The target is a bacterial type 11 methyltransferase.

Target sequence: MRGRIREEKSMSIRSFMMAKFYDASMRAMEEAGLASWRSELLSCTHGNVLEIGSGTGANLQYYPDSLESLVVTEPDPHMLTILRENIANHSGNIRAERFNANDLQFLDDSFDTVVSTLVLCSVDSPEDTLNEIRRVLKPGGQLVFIEHVIAKETPKLIKWQKFFQPFWIYMCGNCHLTRDTEILISNAGFCFSKIDKLRSSGGPPIVSPTIKGIAINTTDQTCESGT

Starting nanobody, numbered sequentially along the chain: QVQLQESGGGLVQPGSSLRLSCAASGFDFDKQNMHWVRQAPGKGPEWVSSISGDGSDINYATSVKGRFSISRDNPSKTLYLQMNSLRPEDSAVYYCARDLFGTGIKSPLGTLYRGQGTQVTVSS

The two are predicted to dock like this:
């Protein structure tokens, strides 16, 4: 917090260039397929929906008009301001709130769907975040996700992910290239209804390993075999 | 920076009264429907009462009607719940809750922003 205040007065040439690189990479990834993934997965949302880590609202346009409600959350006050401006341009029952994903101030069993896109790779404790997601989901509710992950089946890429990890955390918003988010979701008590393991296009290879899909908040501890 | 802070809970005997308070900040309190919700251990949340922003529309769960009274003081940004004739089944954590959408005055559990809660224990 203190360091953030001091750095608001100026931006180094390095920080500026990294932000431009990140923005261009995200735009390229959207055009190369990420937008299509958002469109596909968010069409599966229903009822009362919570989105964590919404940033400036990249997902807003993809939600069905039929939702009962949509709450979008963002802990960064600057991004939240932009998010609220973007919501004003959308019809529907949408509210933006400032929450950290590991302390959602909603009641148990509140939402039919929680959406997490490119968030679990960047939070300080994915375990605490997943526990809060499970808490606020109704029994049988769904977690819809797109997340960067470790390249478990590509040893060379794992080595590069591990090599660049300290740099990526420092320069790119605490993004952990080496998280096994599939196992983290499963250990939190979710069962996958759908999971695709693939590579995104348009960005650096070390961030291309991706999982996307739907995980169900089950009350019985039994999942289908073959997890 | 929305904050809701409940107070006034405690351990009391059946038939007693308690007054809960909720201090609100970080939003336009006088424009928001507000709610009391409670949650007993091992149970889901139970809606208790609601009051509209201007105080003109008040509703109660059937389990508390006639015993509990909700009120608000908009200048001080404070919500109240007067609980009379308390019973052991009223024991729970009581949450002050902000109605994010304002679309219903009854039982809108899925869209409530809640505070930290205050414990009420009614012990015979």
């Amino acid at each position: 917090m203190r360091g953030r205040i001091r750095e608001e007065k100026s931006m180094s040439i390095r920080s500026f260039m990294m932000a431009k690189f990140y923005d261009a990479s995200m735009r390229a990834m959207e055009e190369a397929g990420l937008a299509s993934w958002r469109s596909e997965l968010l069409s599966c949302t229903h009822g009362n929906v919570l989105e964590i880590g919404s940033g400036t609202g990249a997902n807003l346009q993809y939600y069905p008009d039929s939702l009962e409600s949509l709450v979008v959350t963002e802990p960064d006050p600057h991004m939240l301001t932009i998010l609220r401006e973007n919501i004003a341009n959308h019809s529907g029952n949408i509210r933006a709130e400032r929450f950290n994903a590991n302390d959602l101030q909603f009641l148990d069993d509140s939402f039919d769907t929680v959406v997490s896109t490119l968030v679990l790779c960047s939070v300080d404790s994915p375990e605490d975040t997943l526990n809060e997601i499970r808490r606020v989901l109704k029994p049988g509710g769904q977690l819809v996700f797109i997340e960067h992950v470790i390249a478990k089946e590509t040893p060379k890429l794992i080595k590069w992910q591990k090599f660049f990890q300290p740099f990526w955390i420092y320069m790119c918003g605490n993004c952990h290239l080496t998280r096994d988010t599939e196992i983290l979701i499963s250990n939190a008590g979710f069962c996958f209804s759908k999971i695709d393991k693939l590579r995104s296009s348009g960005g650096p290879p070390i961030v291309s390993p991706t999982i996307k899909g739907i995980a169900i908040n089950t009350t019985d501890q039994t999942c289908e075999s073959g997890t | 920076q929305v904050q809701l802070q409940e107070s006034g809970g405690g351990l009391v005997q059946p038939g007693s009264s308690l007054r809960l308070s909720c201090a609100a900040s970080g939003f336009d309190f006088d424009k928001q429907n507000m709610h009391w919700v409670r949650q007993a251990p091992g149970k889901g949340p139970e809606w208790v009462s609601s009051i509209s922003g201007d105080g003109s529309d008040i509703n109660y769960a059937t389990s508390v009607k006639g015993r509990f009274s909700i009120s608000r003081d908009n200048p001080s940004k404070t919500l109240y719940l007067q609980m009379n004739s308390l019973r052991p089944e009223d024991s729970a954590v009581y949450y002050c809750a902000r109605d994010l959408f304002g679309t219903g005055i009854k039982s809108p559990l899925g869209t409530l922003y809640r505070g930290q809660g205050t414990q009420v224990t009614v012990s015979s």

Every structure and change in binding described here is a computed prediction, with nothing measured.

## Asparagine in place of Phe101

Phe101, in the binder's CDR3 loop, rests against the target's Ser69, Val71, Asn93, Ile94 and Arg95. Asparagine here is a large predicted setback, so the starting design remains the baseline. The variant cannot be placed reliably on the target. A small amide probably cannot cover the surface that the ring does.

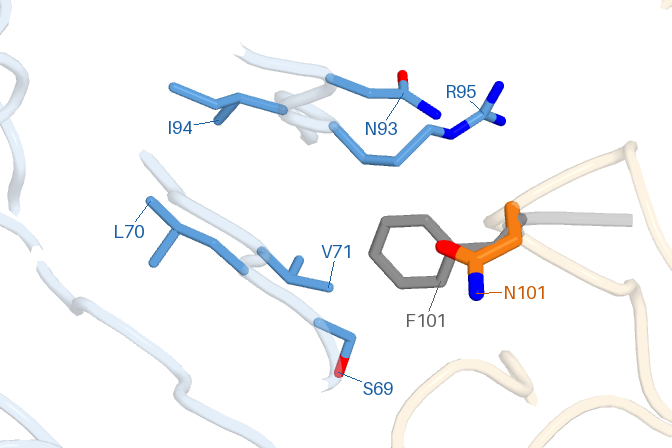
Asparagine (orange) in place of Phe101 (gray), with target residues Ser69, Leu70, Val71, Asn93, Ile94 and Arg95 in blue. These views use one predicted model apiece and draw its polar contacts as dashes; the discussion ignores those that don't recur across predictions.

## Glutamate in place of Ile105

The binder's Ile105, also in CDR3, has no lasting contact with the target. In the glutamate variant, predicted binding is stronger, and this becomes the baseline. The glutamate makes no steady contact either, but the binder's Gln39, Leu109 and Tyr113 gain packing against the target's Asp108, Ser110 and Glu97, respectively, while binder Leu100 leaves target Phe106. The benefit may come indirectly, from how the loop settles.

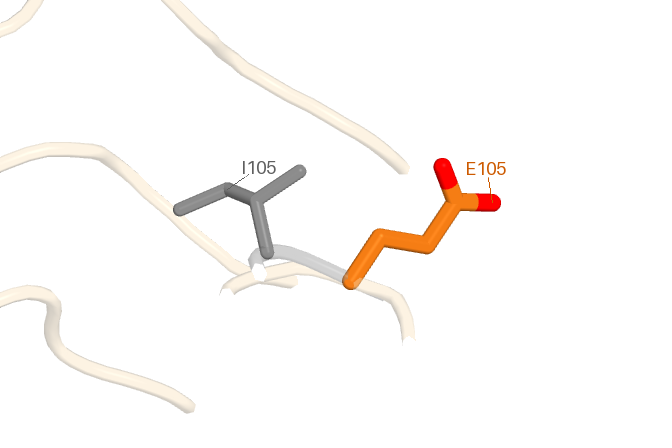
Glutamate in place of Ile105, with no target residue near enough to draw.

## Glutamate in place of Lys31

This mutation reverses a charge in the binder's CDR1, where Lys31 has no stable partner on the target. It is predicted to enhance affinity and is carried forward. Glu31 finds no partner either, so the contacts do not explain the gain.

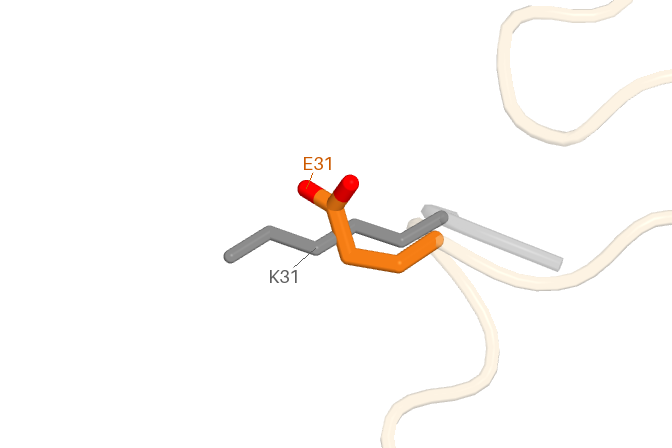
Glutamate in place of Lys31, with no target residue within drawing range.

## Tyrosine in place of Leu112

Leu112 of CDR3 lies against the target's Leu107. Tyrosine here amounts to a major setback in predicted binding. The ring still reaches Leu107, but the binder's Arg114 loses a backbone hydrogen bond to target Gln105. The spot seems to suit a compact, nonpolar side chain, and a bulkier one may disturb its neighbors.

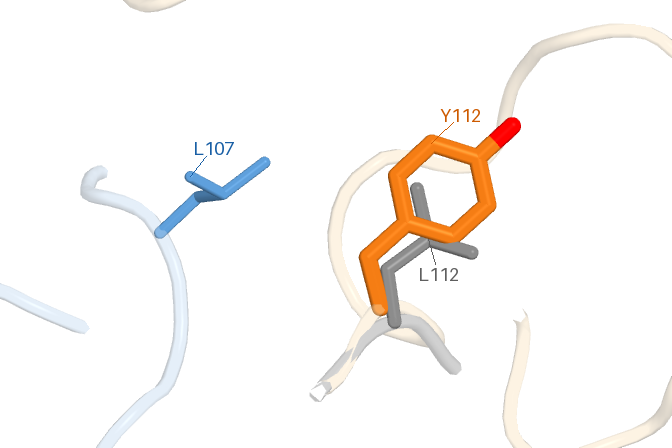
Tyrosine in place of Leu112, beside the target's Leu107.

## Serine in place of Leu100

In the baseline, CDR3's Leu100 touches the target's Val71 and Glu97 and makes a backbone hydrogen bond to its Arg95. With serine, modelled binding is far weaker. The hydrogen bond survives, but the packing goes. Binder Phe101 also loses target Ile94, and binder Tyr113 trades target Gln105 for a hydrogen bond to Glu97. Leucine's nonpolar bulk is probably what seats the loop on these strands.

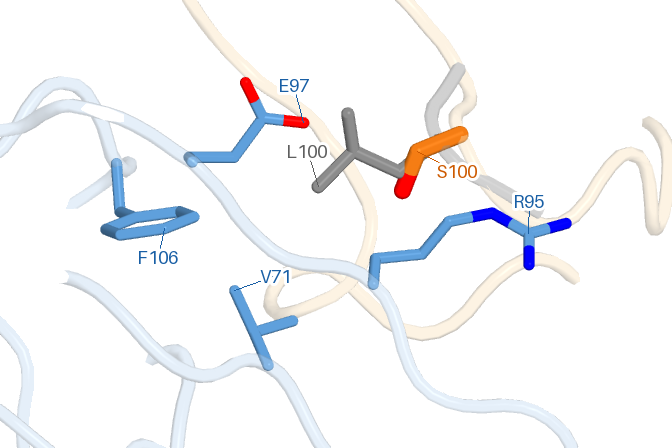
Serine in place of Leu100, with the target's Val71, Arg95, Glu97 and Phe106.

## Glutamate in place of Leu112

This mutation puts a charge where the binder's Leu112 meets the target's Leu107. It is predicted to reduce affinity sharply, and leucine stays. No dependable bound arrangement emerges. Burying a carboxylate against a hydrocarbon is costly, so this result, like the tyrosine one, suggests a need for a nonpolar side chain of about leucine's size.

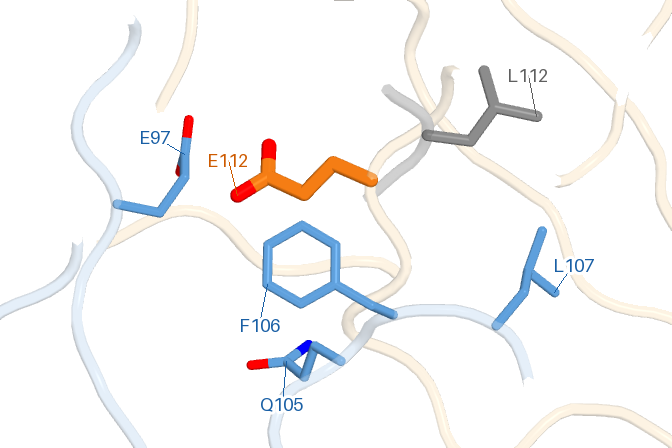
Glutamate in place of Leu112, overlaid on the baseline's pose, with the target's Glu97, Gln105, Phe106 and Leu107.

## Isoleucine in place of Gly110

Gly110 of CDR3 only grazes the target's Val71, Phe106, Ser110 and Phe111. The prediction for isoleucine is a large setback. The new side chain meets both phenylalanines, but the binder's Tyr95 and Leu109 come off target Leu107, and its Tyr113 loses the hydrogen bond to target Gln105. The branched side chain likely acts as a wedge.

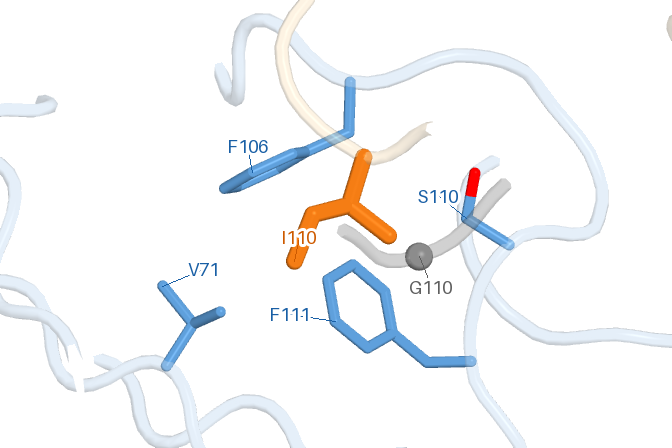
Isoleucine in place of Gly110, with the target's Val71, Phe106, Ser110 and Phe111.

## Leucine in place of Gly110

The same lightly touching binder glycine now becomes leucine, which branches farther from the backbone. In this variant, computed binding is much weaker than in the baseline. The nanobody shifts, bringing Leu110 against target Leu107. Other CDR3 contacts form, but in the framework Gln39 lets go of target Asp108, and Tyr95 of target Leu107. There appears to be too little room for this much bulk in the original pose.

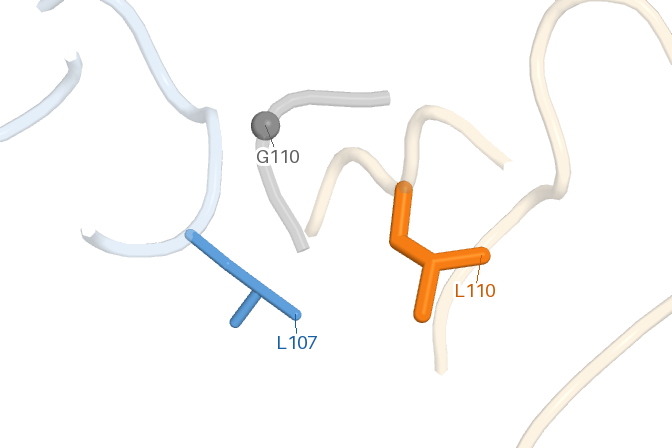
Leucine in place of Gly110, with the baseline binder overlaid on the new pose beside the target's Leu107.

## Threonine in place of Leu109

CDR3's Leu109 leans on the target's Leu107 and Ser110. Threonine is expected to reduce affinity and is not kept. It holds on to Leu107 but misses Ser110, and the binder's Gln116 replaces its Tyr113 in hydrogen bonding to target Gln105. A shorter, more polar side chain probably covers this target loop less well.

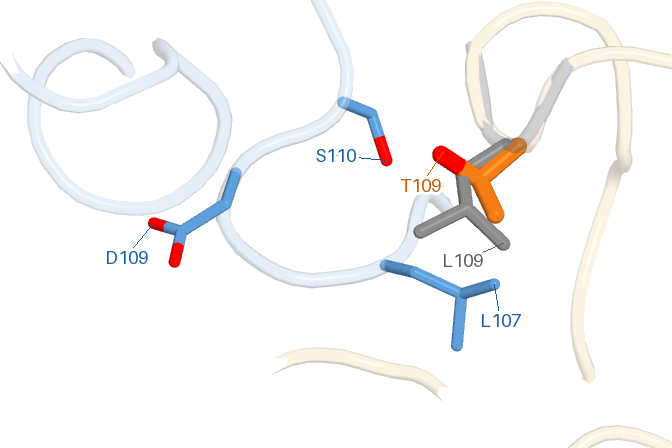
Threonine in place of Leu109, with the target's Leu107, Asp109 and Ser110.

## Threonine in place of Tyr113

Tyr113, at the end of CDR3, contacts the target's Glu97, Gln105 and Phe106, with a hydrogen bond to Gln105. Threonine is a predicted improvement and joins the baseline. It sits against target Glu97, Phe99 and Phe106, giving up Gln105. Binder Arg114 also loses some contact with Gln105, and binder Phe101 leaves target Ile94. A closer fit beside the target's phenylalanines may outweigh these losses.

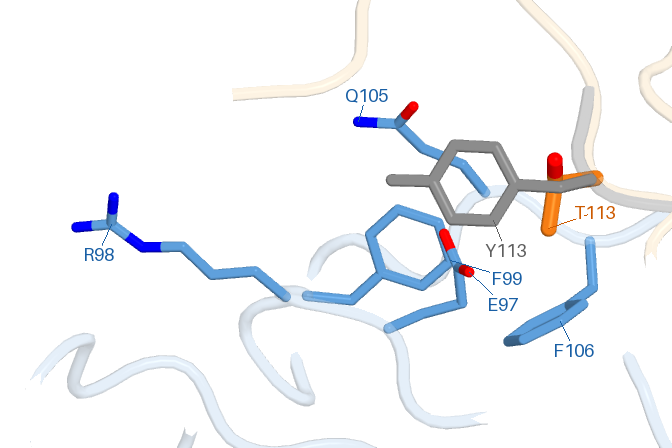
Threonine in place of Tyr113, with the target's Glu97, Arg98, Phe99, Gln105 and Phe106.

## Tyrosine in place of Gly110

In the current baseline, binder Gly110 and target Ser110 are hydrogen bonded backbone to backbone. The tyrosine variant is predicted to bind far more weakly. Its ring lies against the target's Asn48 and Ser110, and the hydrogen bond is gone. The binder's Gln39, Leu100 and Leu109 lose packing against target Asp108, Arg95 and Ser110, respectively, which again suggests crowding.

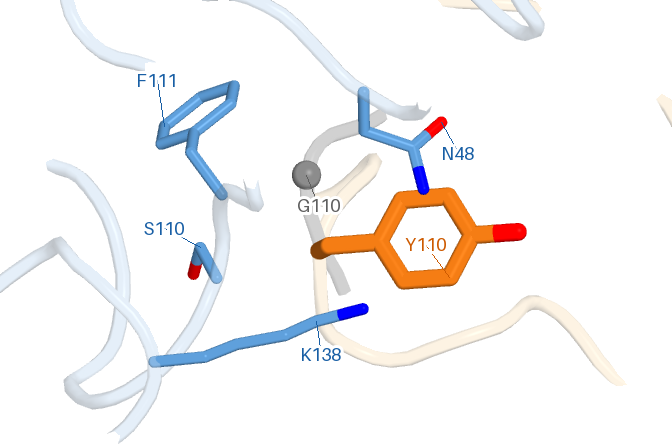
Tyrosine in place of Gly110, with the target's Asn48, Ser110, Phe111 and Lys138.

## Phenylalanine in place of Gly110

Here a ring without the hydroxyl replaces the binder glycine that bonds to target Ser110. Predicted affinity falls steeply. The ring touches target Asn48, the backbone bond disappears, and binder Leu100 and Leu109 lose the same packing as with tyrosine. Ring size, more than the hydroxyl, looks like the shared problem.

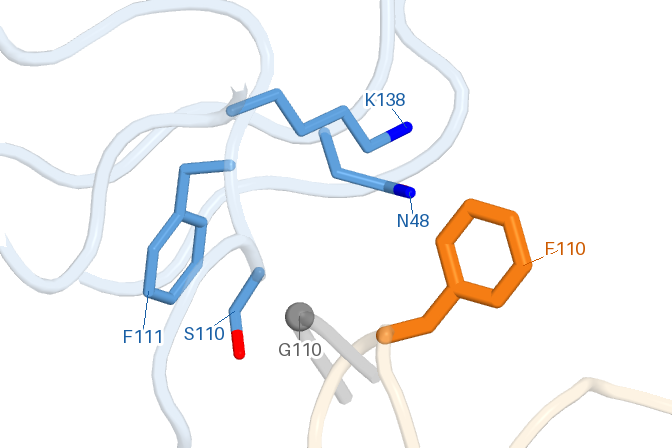
Phenylalanine in place of Gly110, with the target's Asn48, Ser110, Phe111 and Lys138.

## Leucine in place of Arg98

The binder's Arg98, at the base of CDR3, forms a salt bridge with the target's Glu97. Leucine is a severe setback for modelled binding. It makes no steady target contact, and binder Thr113 slips off target Phe99. Gains elsewhere in CDR3 do not compensate, which suggests that the charge pair is an important anchor.

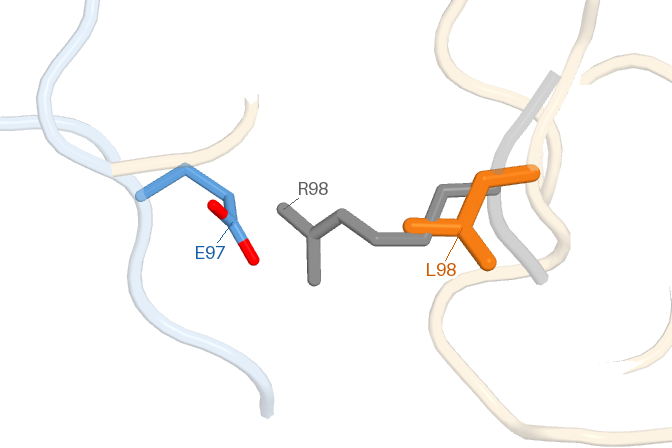
Leucine in place of the binder's Arg98, with the target's Glu97.

## Alanine in place of Gly110

This mutation adds a methyl group to binder Gly110, the backbone partner of target Ser110. Predicted binding is about as strong as in the baseline, which keeps its glycine. Alanine nestles against the target's Asn48, Ser110 and Phe111, while the backbone bond and binder Leu109's contact with Ser110 are lost. Those losses seem tolerable, pointing to bulk as the trouble with the larger replacements.

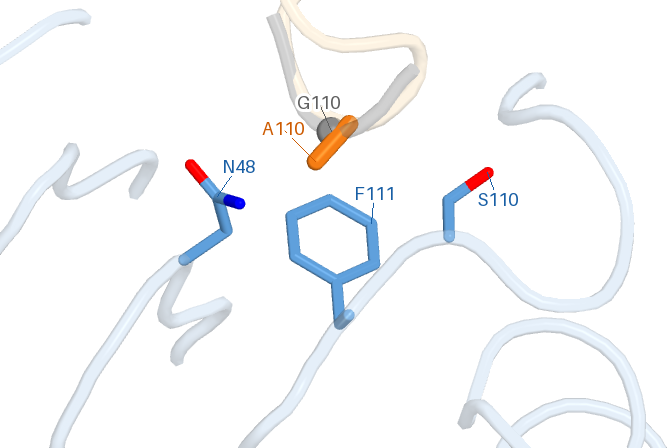
Alanine in place of Gly110, with the target's Asn48, Ser110 and Phe111.

## What the predictions favor

The best design carries glutamate in place of Lys31, glutamate in place of Ile105 and threonine in place of Tyr113. It is predicted to bind far better than the starting nanobody, with a confidently modelled interface.

Its sequence: QVQLQESGGGLVQPGSSLRLSCAASGFDFDEQNMHWVRQAPGKGPEWVSSISGDGSDINYATSVKGRFSISRDNPSKTLYLQMNSLRPEDSAVYYCARDLFGTGEKSPLGTLTRGQGTQVTVSS

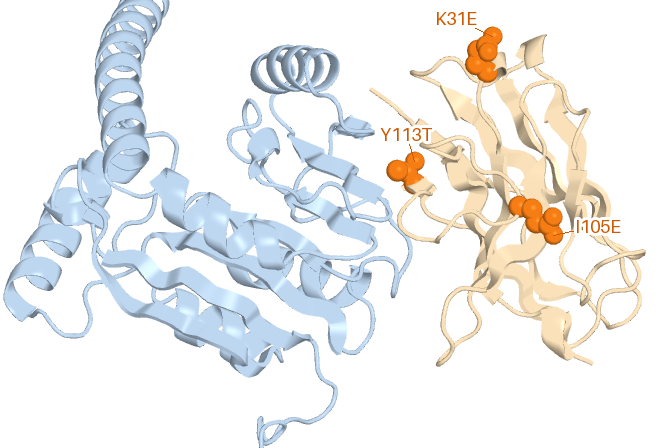
The whole final complex, with the target pale blue, the binder pale orange and the side chains that differ from the start as orange spheres.

The predictions favor a binder that grips the target's strands through CDR3. That means a positive Arg98 facing target Glu97, a nonpolar Leu100 and an aromatic Phe101 over target Val71 and Arg95, and a compact Thr113 beside target Phe99 and Phe106.

On the neighboring target loop, Leu107 calls for nonpolar partners, supplied by the binder's Leu109 and Leu112. Framework residues, untested by mutation, complete this patch: Val37 and Tyr95 touch target Leu107, Gln39 and Pro45 meet target Asp108, and Arg114 bonds to the backbone of target Gln105 and Phe106. Glutamate is favored at binder positions 31 and 105, though neither makes steady contact.

Binder position 110 is best kept to glycine or alanine. The predictions argue against bulk there, against tyrosine or a negative charge at 112, against small polar residues at 100, 101 or 109, and against giving up the salt bridge at 98.